The target is an antibiotic biosynthesis monooxygenase from Bacillaceae.

Target sequence: MDRFGLFGKLTAKDGYGEQLASILLEASHAMKEVSGCELYVVSAAENEPDAVMVYEVWINEEAHKASLAMEATQNLIMQAKPIIAGMERISTFKPVGGKGL

Starting antibody Fv, numbered sequentially along each chain: VH: DVQLQESGPSLVKPSQTLSLTCSVTGDSIKLFPWSWIRKFPGNRLEYMGYVTYRGSTAYNPSLKSRISITRDTSKNQYYLDLNSVTTEDTATYYCANNVRGYWGQGTLVTVSA VL: DIVLTQSPATLSVTPGNSVSLSCRASQSVEYLLHWYQQKSHESPRLLIKATKFKNSGIPSRFSGSGSGTDFTLSINSVETEDFGMYFCQQSGGKHWTFGGGTKLEIK

The predicted pose of the binder on its target:
């Protein structure tokens, strides 16, 4: 099956951007144990201190959907929900290869 | 295995600056916020502040005029400076990464003439 | 500041019995309430993150519940190694605070 790529932007409530980034970094560390996750990159948004960008690559879309049910993922969602002002899936795509994959 | 270790003086005179070092092994201080927390006699915990992954700081408003948290990523260390101490600053000081749940052993600092 | 009020201040229990420790917040922290254990001469140990999620290595007898302003740490069948101080901590505000603690001691 085709790889599943996802690029998203999460925006924290005013002044919560560093906390949001920390929550997403915790998620990235948990992904080290998830074989279906090939790439999980957390980036600070330039000139937007409350925005965090996440770039993900999964072996397929079903692996990504399955990850949402993981206890570690649910923990991080509950931590983020009270401090999120918005979230946007910028793009989905089919990674065909590259350095790091 | 992540380890945090506080170091610095155990005795500081009033009006001086309390300076502590947290040495971190097993993880990079470039990731996550890294915190200073203190425990007063009588078991009250106070969150003092943290340095972020970007190197910016956030401080407890009650300490903001006299606290400074800095880091040296080349040494994987971060630091606490607390100015103008009084005997009410006597406490056990911990460095911590509360997101990951890591704490140092704590160091007792006594402020006395 | 968000004030966390823990009750009781001291809880005496016979090993094998179950207990509940209360933490009440002065304003809603939604689910951003965490529990720590601190035994004598030890650093605090994270037990429960975000109301109900056990930290790695935490025994199954510990559980957390609640939301908003009312939170509970439950210890089913207390063991002798469980005696010590228990603190709640909130991260719902921009400034994080701890509760005053509950001392769990042998009856």
């Amino acid at each position: 099956m085709d790889r599943f790529g996802l690029f998203g932007k999460l925006t924290a409530k005013d002044g919560y951007g560093e906390q949001l980034a920390s929550i997403l970094l915790e998620a990235s560390h948990a992904m080290k144990e998830v074989s279906g996750c090939e790439l999980y990159v957390v980036s600070a948004a330039e000139n937007e201190p409350d925005a965090v960008m996440v770039y993900e690559v999964w072996i397929n879309e079903e692996a990504h959907k399955a990850s949402l049910a993981m206890e570690a993922t649910q923990n991080l969602i509950m931590q983020a929900k009270p401090i999120i002002a918005g979230m946007e899936r910028i793009s989905t795509f089919k990674p065909v290869g590259g350095k790091g994959l | 295995d992540v380890q945090l270790q506080e170091s610095g003086p155990s005795l500081v005179k009033p009006s001086q600056t309390l300076s502590l070092t947290c040495s971190v092994t097993g993880d990079s201080i470039k990731l996550f916020p890294w915190s200073w927390i203190r425990k007063f006699p009588g078991n009250r915990l106070e969150y003092m502040g943290y340095v972020t992954y970007r190197g910016s700081t956030a401080y407890n408003p009650s300490l903001k005029s006299r606290i400074s948290i800095t880091r040296d990523t080349s040494k994987n260390q971060y630091y606490l400076d607390l100015n103008s101490v009084t005997t009410e600053d006597t406490a056990t000081y911990y460095c911590a990464n509360n997101v990951r749940g890591y704490w140092g052993q704590g160091t007792l600092v006594t402020v006395s003439a | 500041d968000i004030v966390l009020t823990q009750s009781p201040a001291t809880l005496s229990v016979t090993p094998g019995n179950s207990v509940s420790l209360s933490c009440r917040a002065s304003q809603s922290v939604e689910y951003l309430l965490h529990w720590y254990q601190q035994k004598s001469h030890e650093s605090p140990r994270l037990l429960i993150k975000a109301t109900k999620f056990k930290n790695s290595g935490i025994p199954s007898r510990f559980s957390g519940s609640g939301s908003g302003t009312d939170f509970t740490l439950s210890i089913n069948s207390v063991e002798t190694e469980d005696f010590g101080m228990y603190f709640c901590q909130q991260s719902g505000g921009k400034h994080w605070t701890f509760g005053g603690g509950t001392k769990l001691e042998i009856k």

All structures and binding effects here are computed, not measured, and may be mistaken.

The first round makes the light-chain change L:L32I, and predicted affinity decreases. (Antibody residues carry H: or L: for the heavy or light chain; residues without a prefix are the target's.) The original leucine rests against Q79 and P82. Isoleucine branches closer to the backbone and may fit there less easily, but the variant cannot be placed reliably on the target, so its contacts offer no explanation. Leucine stays.

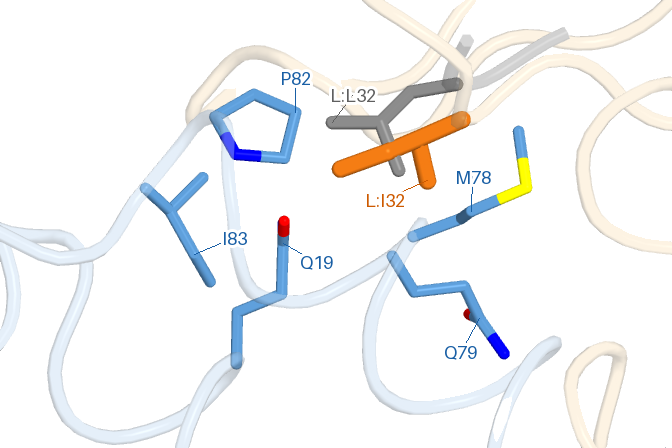
L:L32I overlaid on the earlier design's pose near Q79 and P82, with the old side chain in gray, the new one in orange and target residues in blue. Dashes in these pictures mark polar contacts in a single prediction; the discussion ignores those that don't recur across predictions.

With L:F53L, predicted affinity is essentially unchanged. The phenylalanine in CDR-L2 lies along a target helix, touching E71, Q74, N75 and M78. Leucine keeps N75 and M78 and trades the others for Q79, while some contacts elsewhere lapse. A smaller hydrophobic side chain appears adequate but offers no advantage, so the working design keeps phenylalanine.

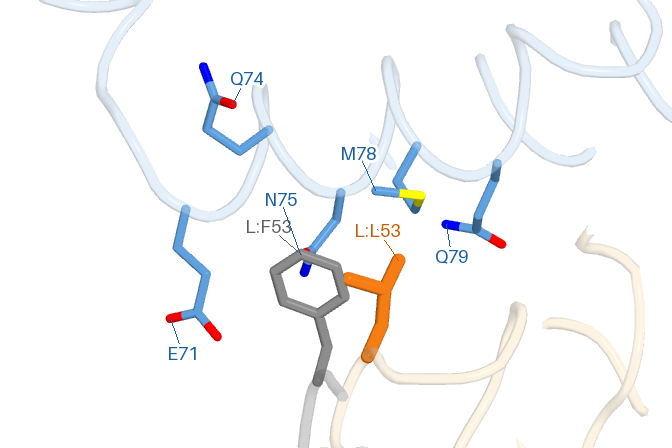
L:F53L beside target residues E71, Q74, N75, M78 and Q79.

The paired change H:F32D/H:T52S is computed to be favorable. In CDR-H1, a phenylalanine lying against L25, E26 and H29 gives way to an aspartate that hydrogen-bonds to H29. The new serine only grazes E18, which threonine contacted more fully, but nearby H:S56 gains a hydrogen bond to that glutamate. These polar contacts may outweigh the packing that is lost, although neither change can be credited alone. Both enter the working design.

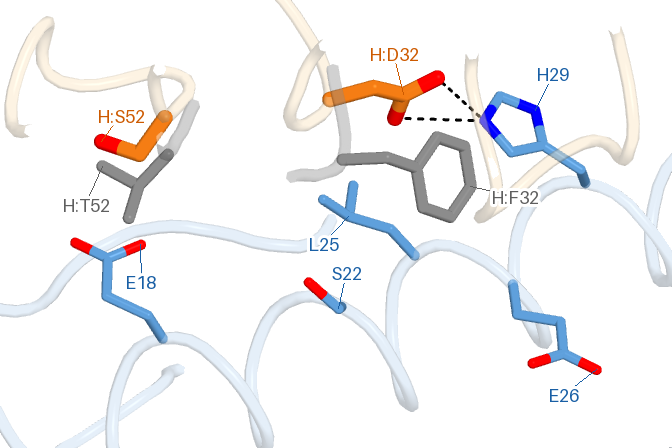
H:F32D/H:T52S with target residues E18, S22, L25, E26 and H29.

Next, L:G92Y in CDR-L3 is expected to enhance affinity. In the working design, the glycine only brushes Y16. Tyrosine makes a backbone hydrogen bond to Y16 and settles against P82 and I83. The likely benefit is that its ring covers a hydrophobic patch of target loop that glycine, lacking a side chain, cannot reach. The tyrosine is carried forward.

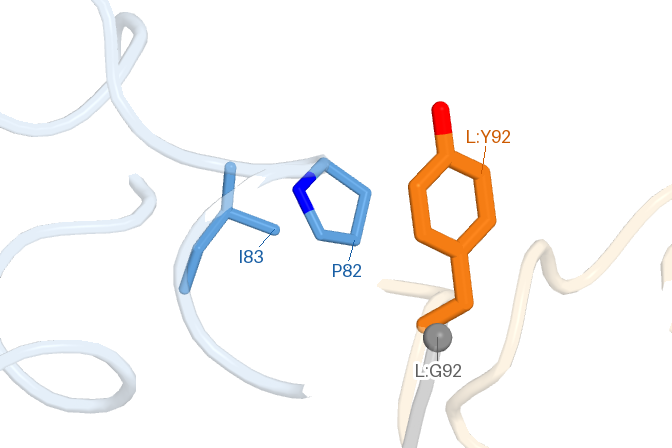
L:G92Y next to target residues P82 and I83.

Reversing a charge with H:D32K gives a predicted loss. The aspartate's hydrogen bond to H29 disappears, and lysine finds no lasting partner on the target. H:V99 also loses touch with L25, and a new salt bridge between H:R100 and E26 is apparently not enough to compensate. A long, positive side chain seems poorly matched to this spot, and aspartate remains.

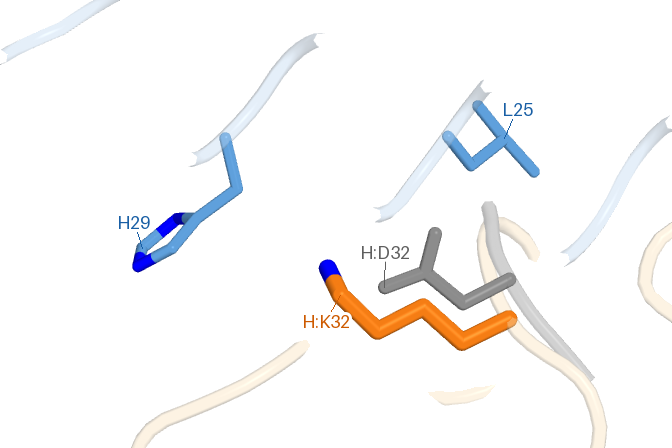
H:D32K with target residues L25 and H29.

At the same position, H:D32N is computed to be unfavorable. Asparagine is nearly the size and shape of aspartate, yet it loses the H29 hydrogen bond and only skims L25 and E26. Since aspartate also fares better than lysine, the inference is that its negatively charged carboxylate matters, and that being small and polar is not enough. The change is dropped.

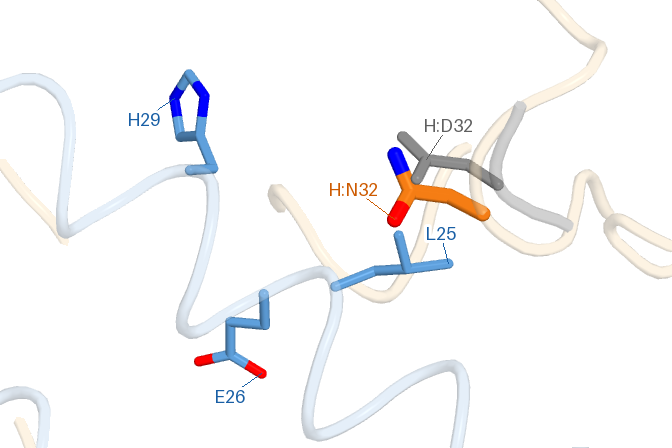
H:D32N near target residues L25, E26 and H29.

The L:F53S variant is expected to be a weaker binder. Serine hydrogen-bonds to N75 but gives up the ring's contacts with E71, Q74 and M78. Leucine, which was tolerated here, still reached M78. Together the two rounds suggest that hydrophobic coverage of this helix is worth more than an added hydrogen bond, which must compete with water. Phenylalanine is retained.

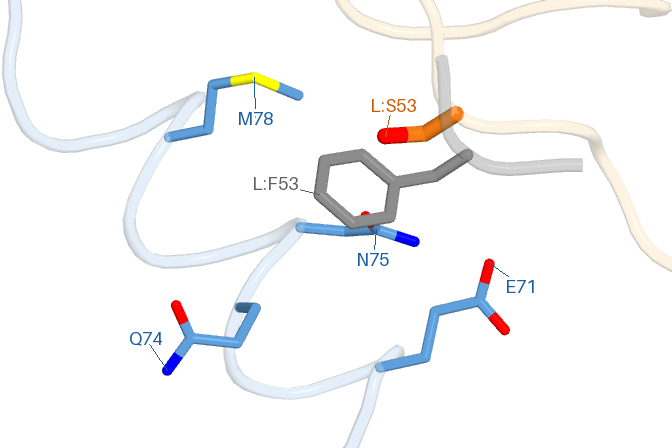
L:F53S alongside target residues E71, Q74, N75 and M78.

The following round tries L:K54R, which is computed to be neutral. The lysine sits at the rim of the interface in glancing contact with E71, and arginine makes no consistent contact at all. Exchanging one positive side chain for another probably matters little when neither engages the target closely. The working design stays as it is.

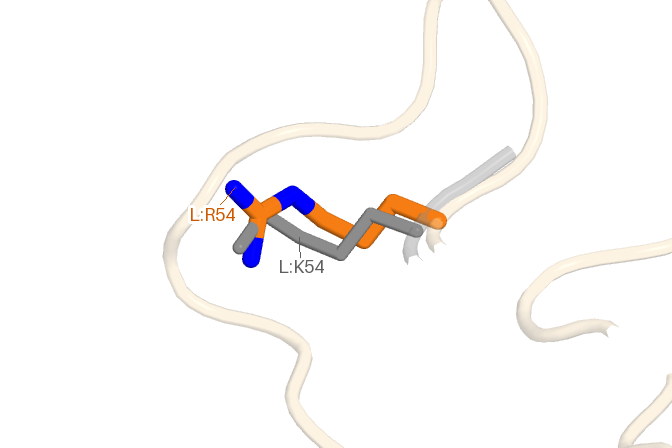
L:K54R, with no target residue close enough to be drawn.

Predicted affinity decreases with L:Y31D in CDR-L1. Both tyrosine and aspartate touch M78, but a carboxylate is probably a poorer neighbor for nonpolar methionine than an aromatic ring is. Other light-chain contacts also go, including L:Y92 with I83 and L:A50 with Q79, although new ones form at Q19. A contact can persist while its chemistry worsens, and the tyrosine is kept.

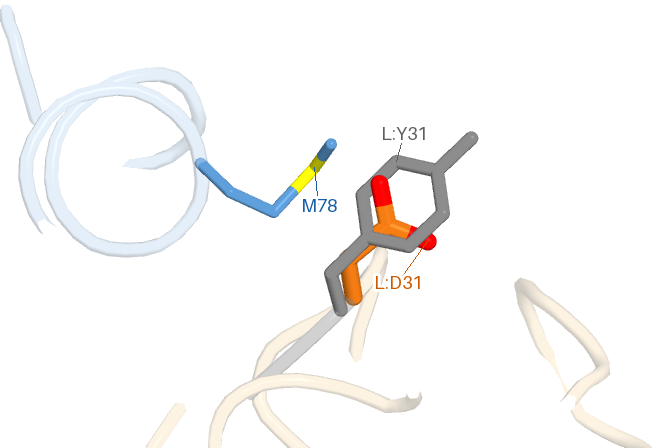
L:Y31D against target residue M78.

Changing both CDR3 loops with H:R100H/L:S91D is expected to reduce affinity. The arginine leans on H29 and lies close to the target's K32, another positive charge. Histidine removes that pairing and hydrogen-bonds to H29, while L:D91 makes a backbone hydrogen bond to Q19, which serine hardly reached. These contacts look helpful, so they do not explain the result, and the round cannot separate the two changes. Neither is adopted.

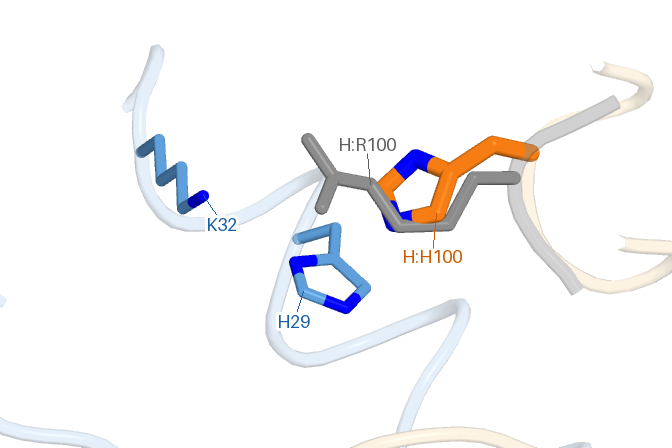
H:R100H with target residues H29 and K32.

On its own, L:S91Q brings a predicted loss. Glutamine also forms the backbone hydrogen bond to Q19, and L:W96 gains contact with the same residue, so again the contacts give no clear cause. A backbone bond does not require a particular side chain, and this position may simply accommodate serine better than something larger. Serine stays.

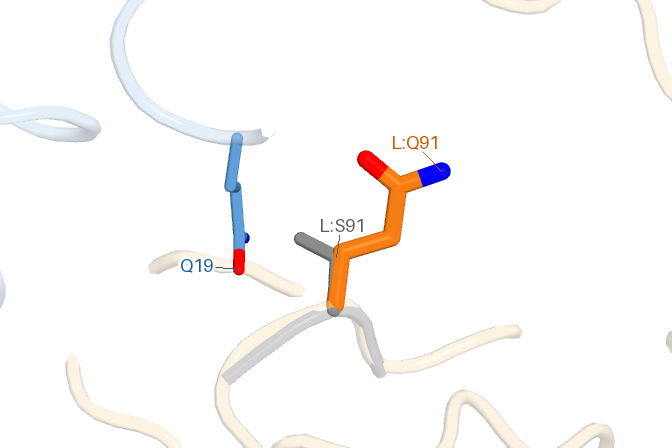
L:S91Q beside target residue Q19.

In CDR-H2, H:Y53K is computed to be unfavorable. Tyrosine sits against A21, whereas lysine forms a salt bridge with E18. Meanwhile, the hydrogen bonds from H:S56 to E18 and from H:D32 to H29 are lost. The new charge pair plausibly displaces existing interactions as well as sacrificing the ring's packing. The working design keeps tyrosine.

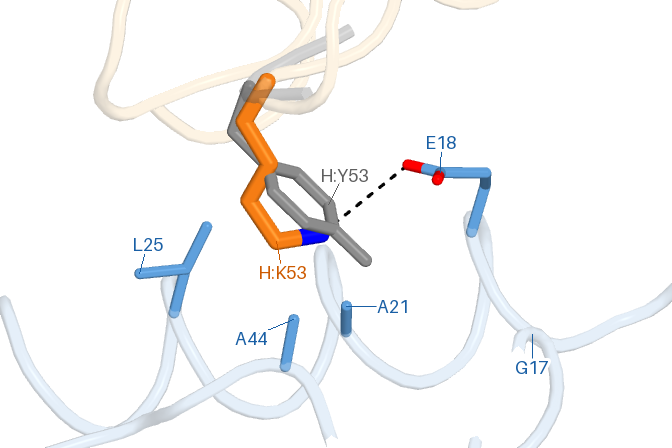
H:Y53K among target residues G17, E18, A21, L25 and A44.

For the triple change H:P33I/H:V99I/L:K94L, predicted affinity increases. H:I33 lies against E18 and S22, where proline had only marginal contact with S22. H:I99, by contrast, touches the target less than valine did at S22, L25 and E26. L:L94 stays against G15 and Y16 but gives up lysine's hydrogen bond to the D14 backbone. In addition, H:D32 shifts its hydrogen bond from H29 to S22, and the charge of H:R100 no longer sits near K32. A better fit around S22 may contribute, but no single change is isolated. All three are carried forward.

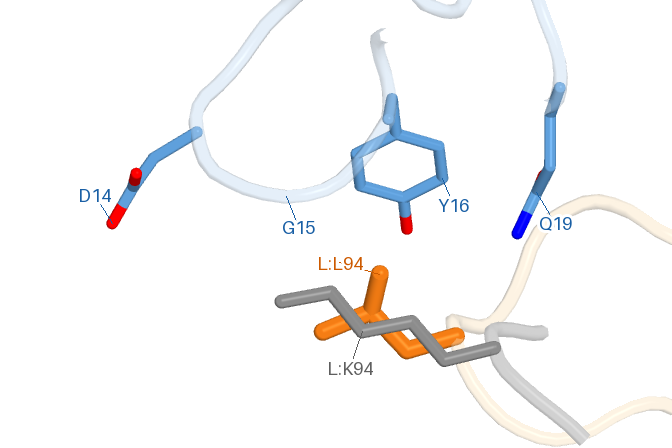
L:K94L with target residues D14, G15, Y16 and Q19.

L:A50P in CDR-L2 yields a predicted gain. Alanine only lightly touches N75, M78 and Q79, while the proline ring nestles against M78 and Q79. The adjacent framework residue L:K49 gains a backbone hydrogen bond to N75 and a hydrogen bond to Q79. Proline may both fill space and hold the loop in a shape that suits the helix. It joins the working design.

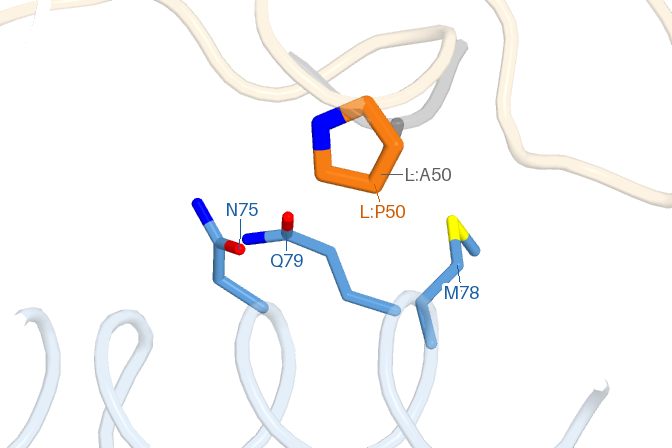
L:A50P near target residues N75, M78 and Q79.

The combination H:S56N/L:P50A is expected to reduce affinity. Asparagine preserves serine's hydrogen bond to E18 and adds some packing there. Returning to alanine loosens contact with M78 and Q79 and removes the L:K49 hydrogen bonds to N75 and Q79. Given the previous round, losing proline is the likely cause, while the effect of H:S56N alone is unknown. Both changes are set aside.

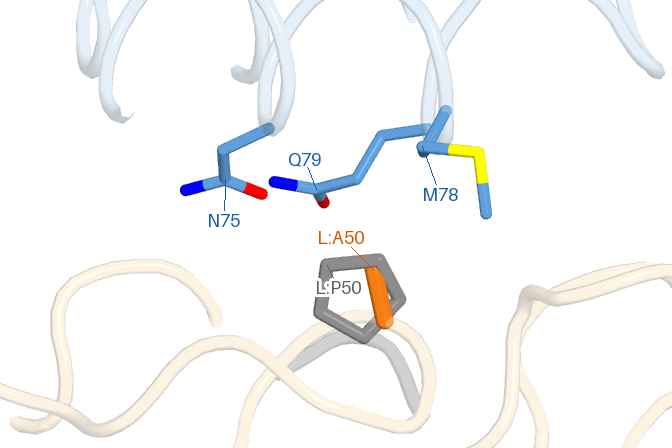
L:P50A near target residues N75, M78 and Q79.

The best design overall carries H:F32D/H:P33I/H:T52S/H:V99I and L:A50P/L:G92Y/L:K94L. It is expected to be a far stronger binder than the starting antibody, and its interface is modelled with confidence.

Final sequences: VH: DVQLQESGPSLVKPSQTLSLTCSVTGDSIKLDIWSWIRKFPGNRLEYMGYVSYRGSTAYNPSLKSRISITRDTSKNQYYLDLNSVTTEDTATYYCANNIRGYWGQGTLVTVSA VL: DIVLTQSPATLSVTPGNSVSLSCRASQSVEYLLHWYQQKSHESPRLLIKPTKFKNSGIPSRFSGSGSGTDFTLSINSVETEDFGMYFCQQSYGLHWTFGGGTKLEIK

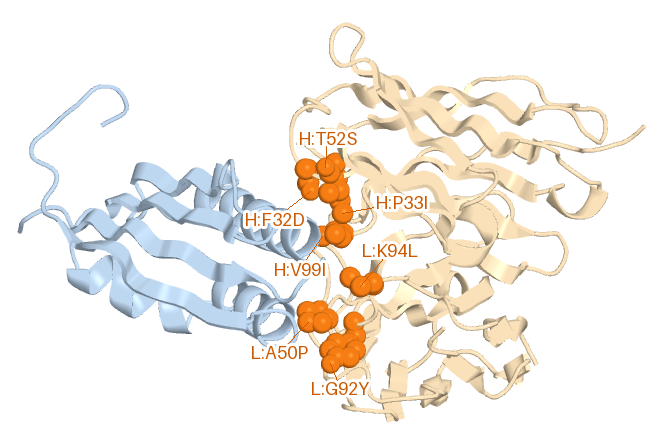
The final complex, with the target in pale blue, the antibody in pale orange and side chains that differ from the start as orange spheres.

Against this target, the predictions favor hydrophobic light-chain coverage of the stretch from E71 to I83. That means phenylalanine or leucine at L:53, proline at L:50 and tyrosine at L:31 around M78, with leucine at L:32 and tyrosine at L:92 by P82. L:K49 links the two contacted helices through a salt bridge to E26 and hydrogen bonds to N75 and Q79, while L:Y92 and L:L94 meet Y16.

Along the helix from E18 to H29, the predictions favor short polar side chains mixed with nonpolar support. Aspartate at H:32 bonds to S22 or H29, and the hydroxyl-bearing H:Y50, H:S52 and H:S56 surround E18. The ring of H:Y53 covers A21 and A44, and isoleucines at H:33 and H:99 meet S22, although those two were tested only as part of a group.

The changes to avoid, by these predictions, are polar or charged replacements for the rings at L:31, L:53 and H:53, lysine or asparagine at H:32, isoleucine at L:32 and probably larger residues at L:91. A new hydrogen bond or salt bridge does not by itself signal a predicted gain, so weigh it against the contacts it displaces.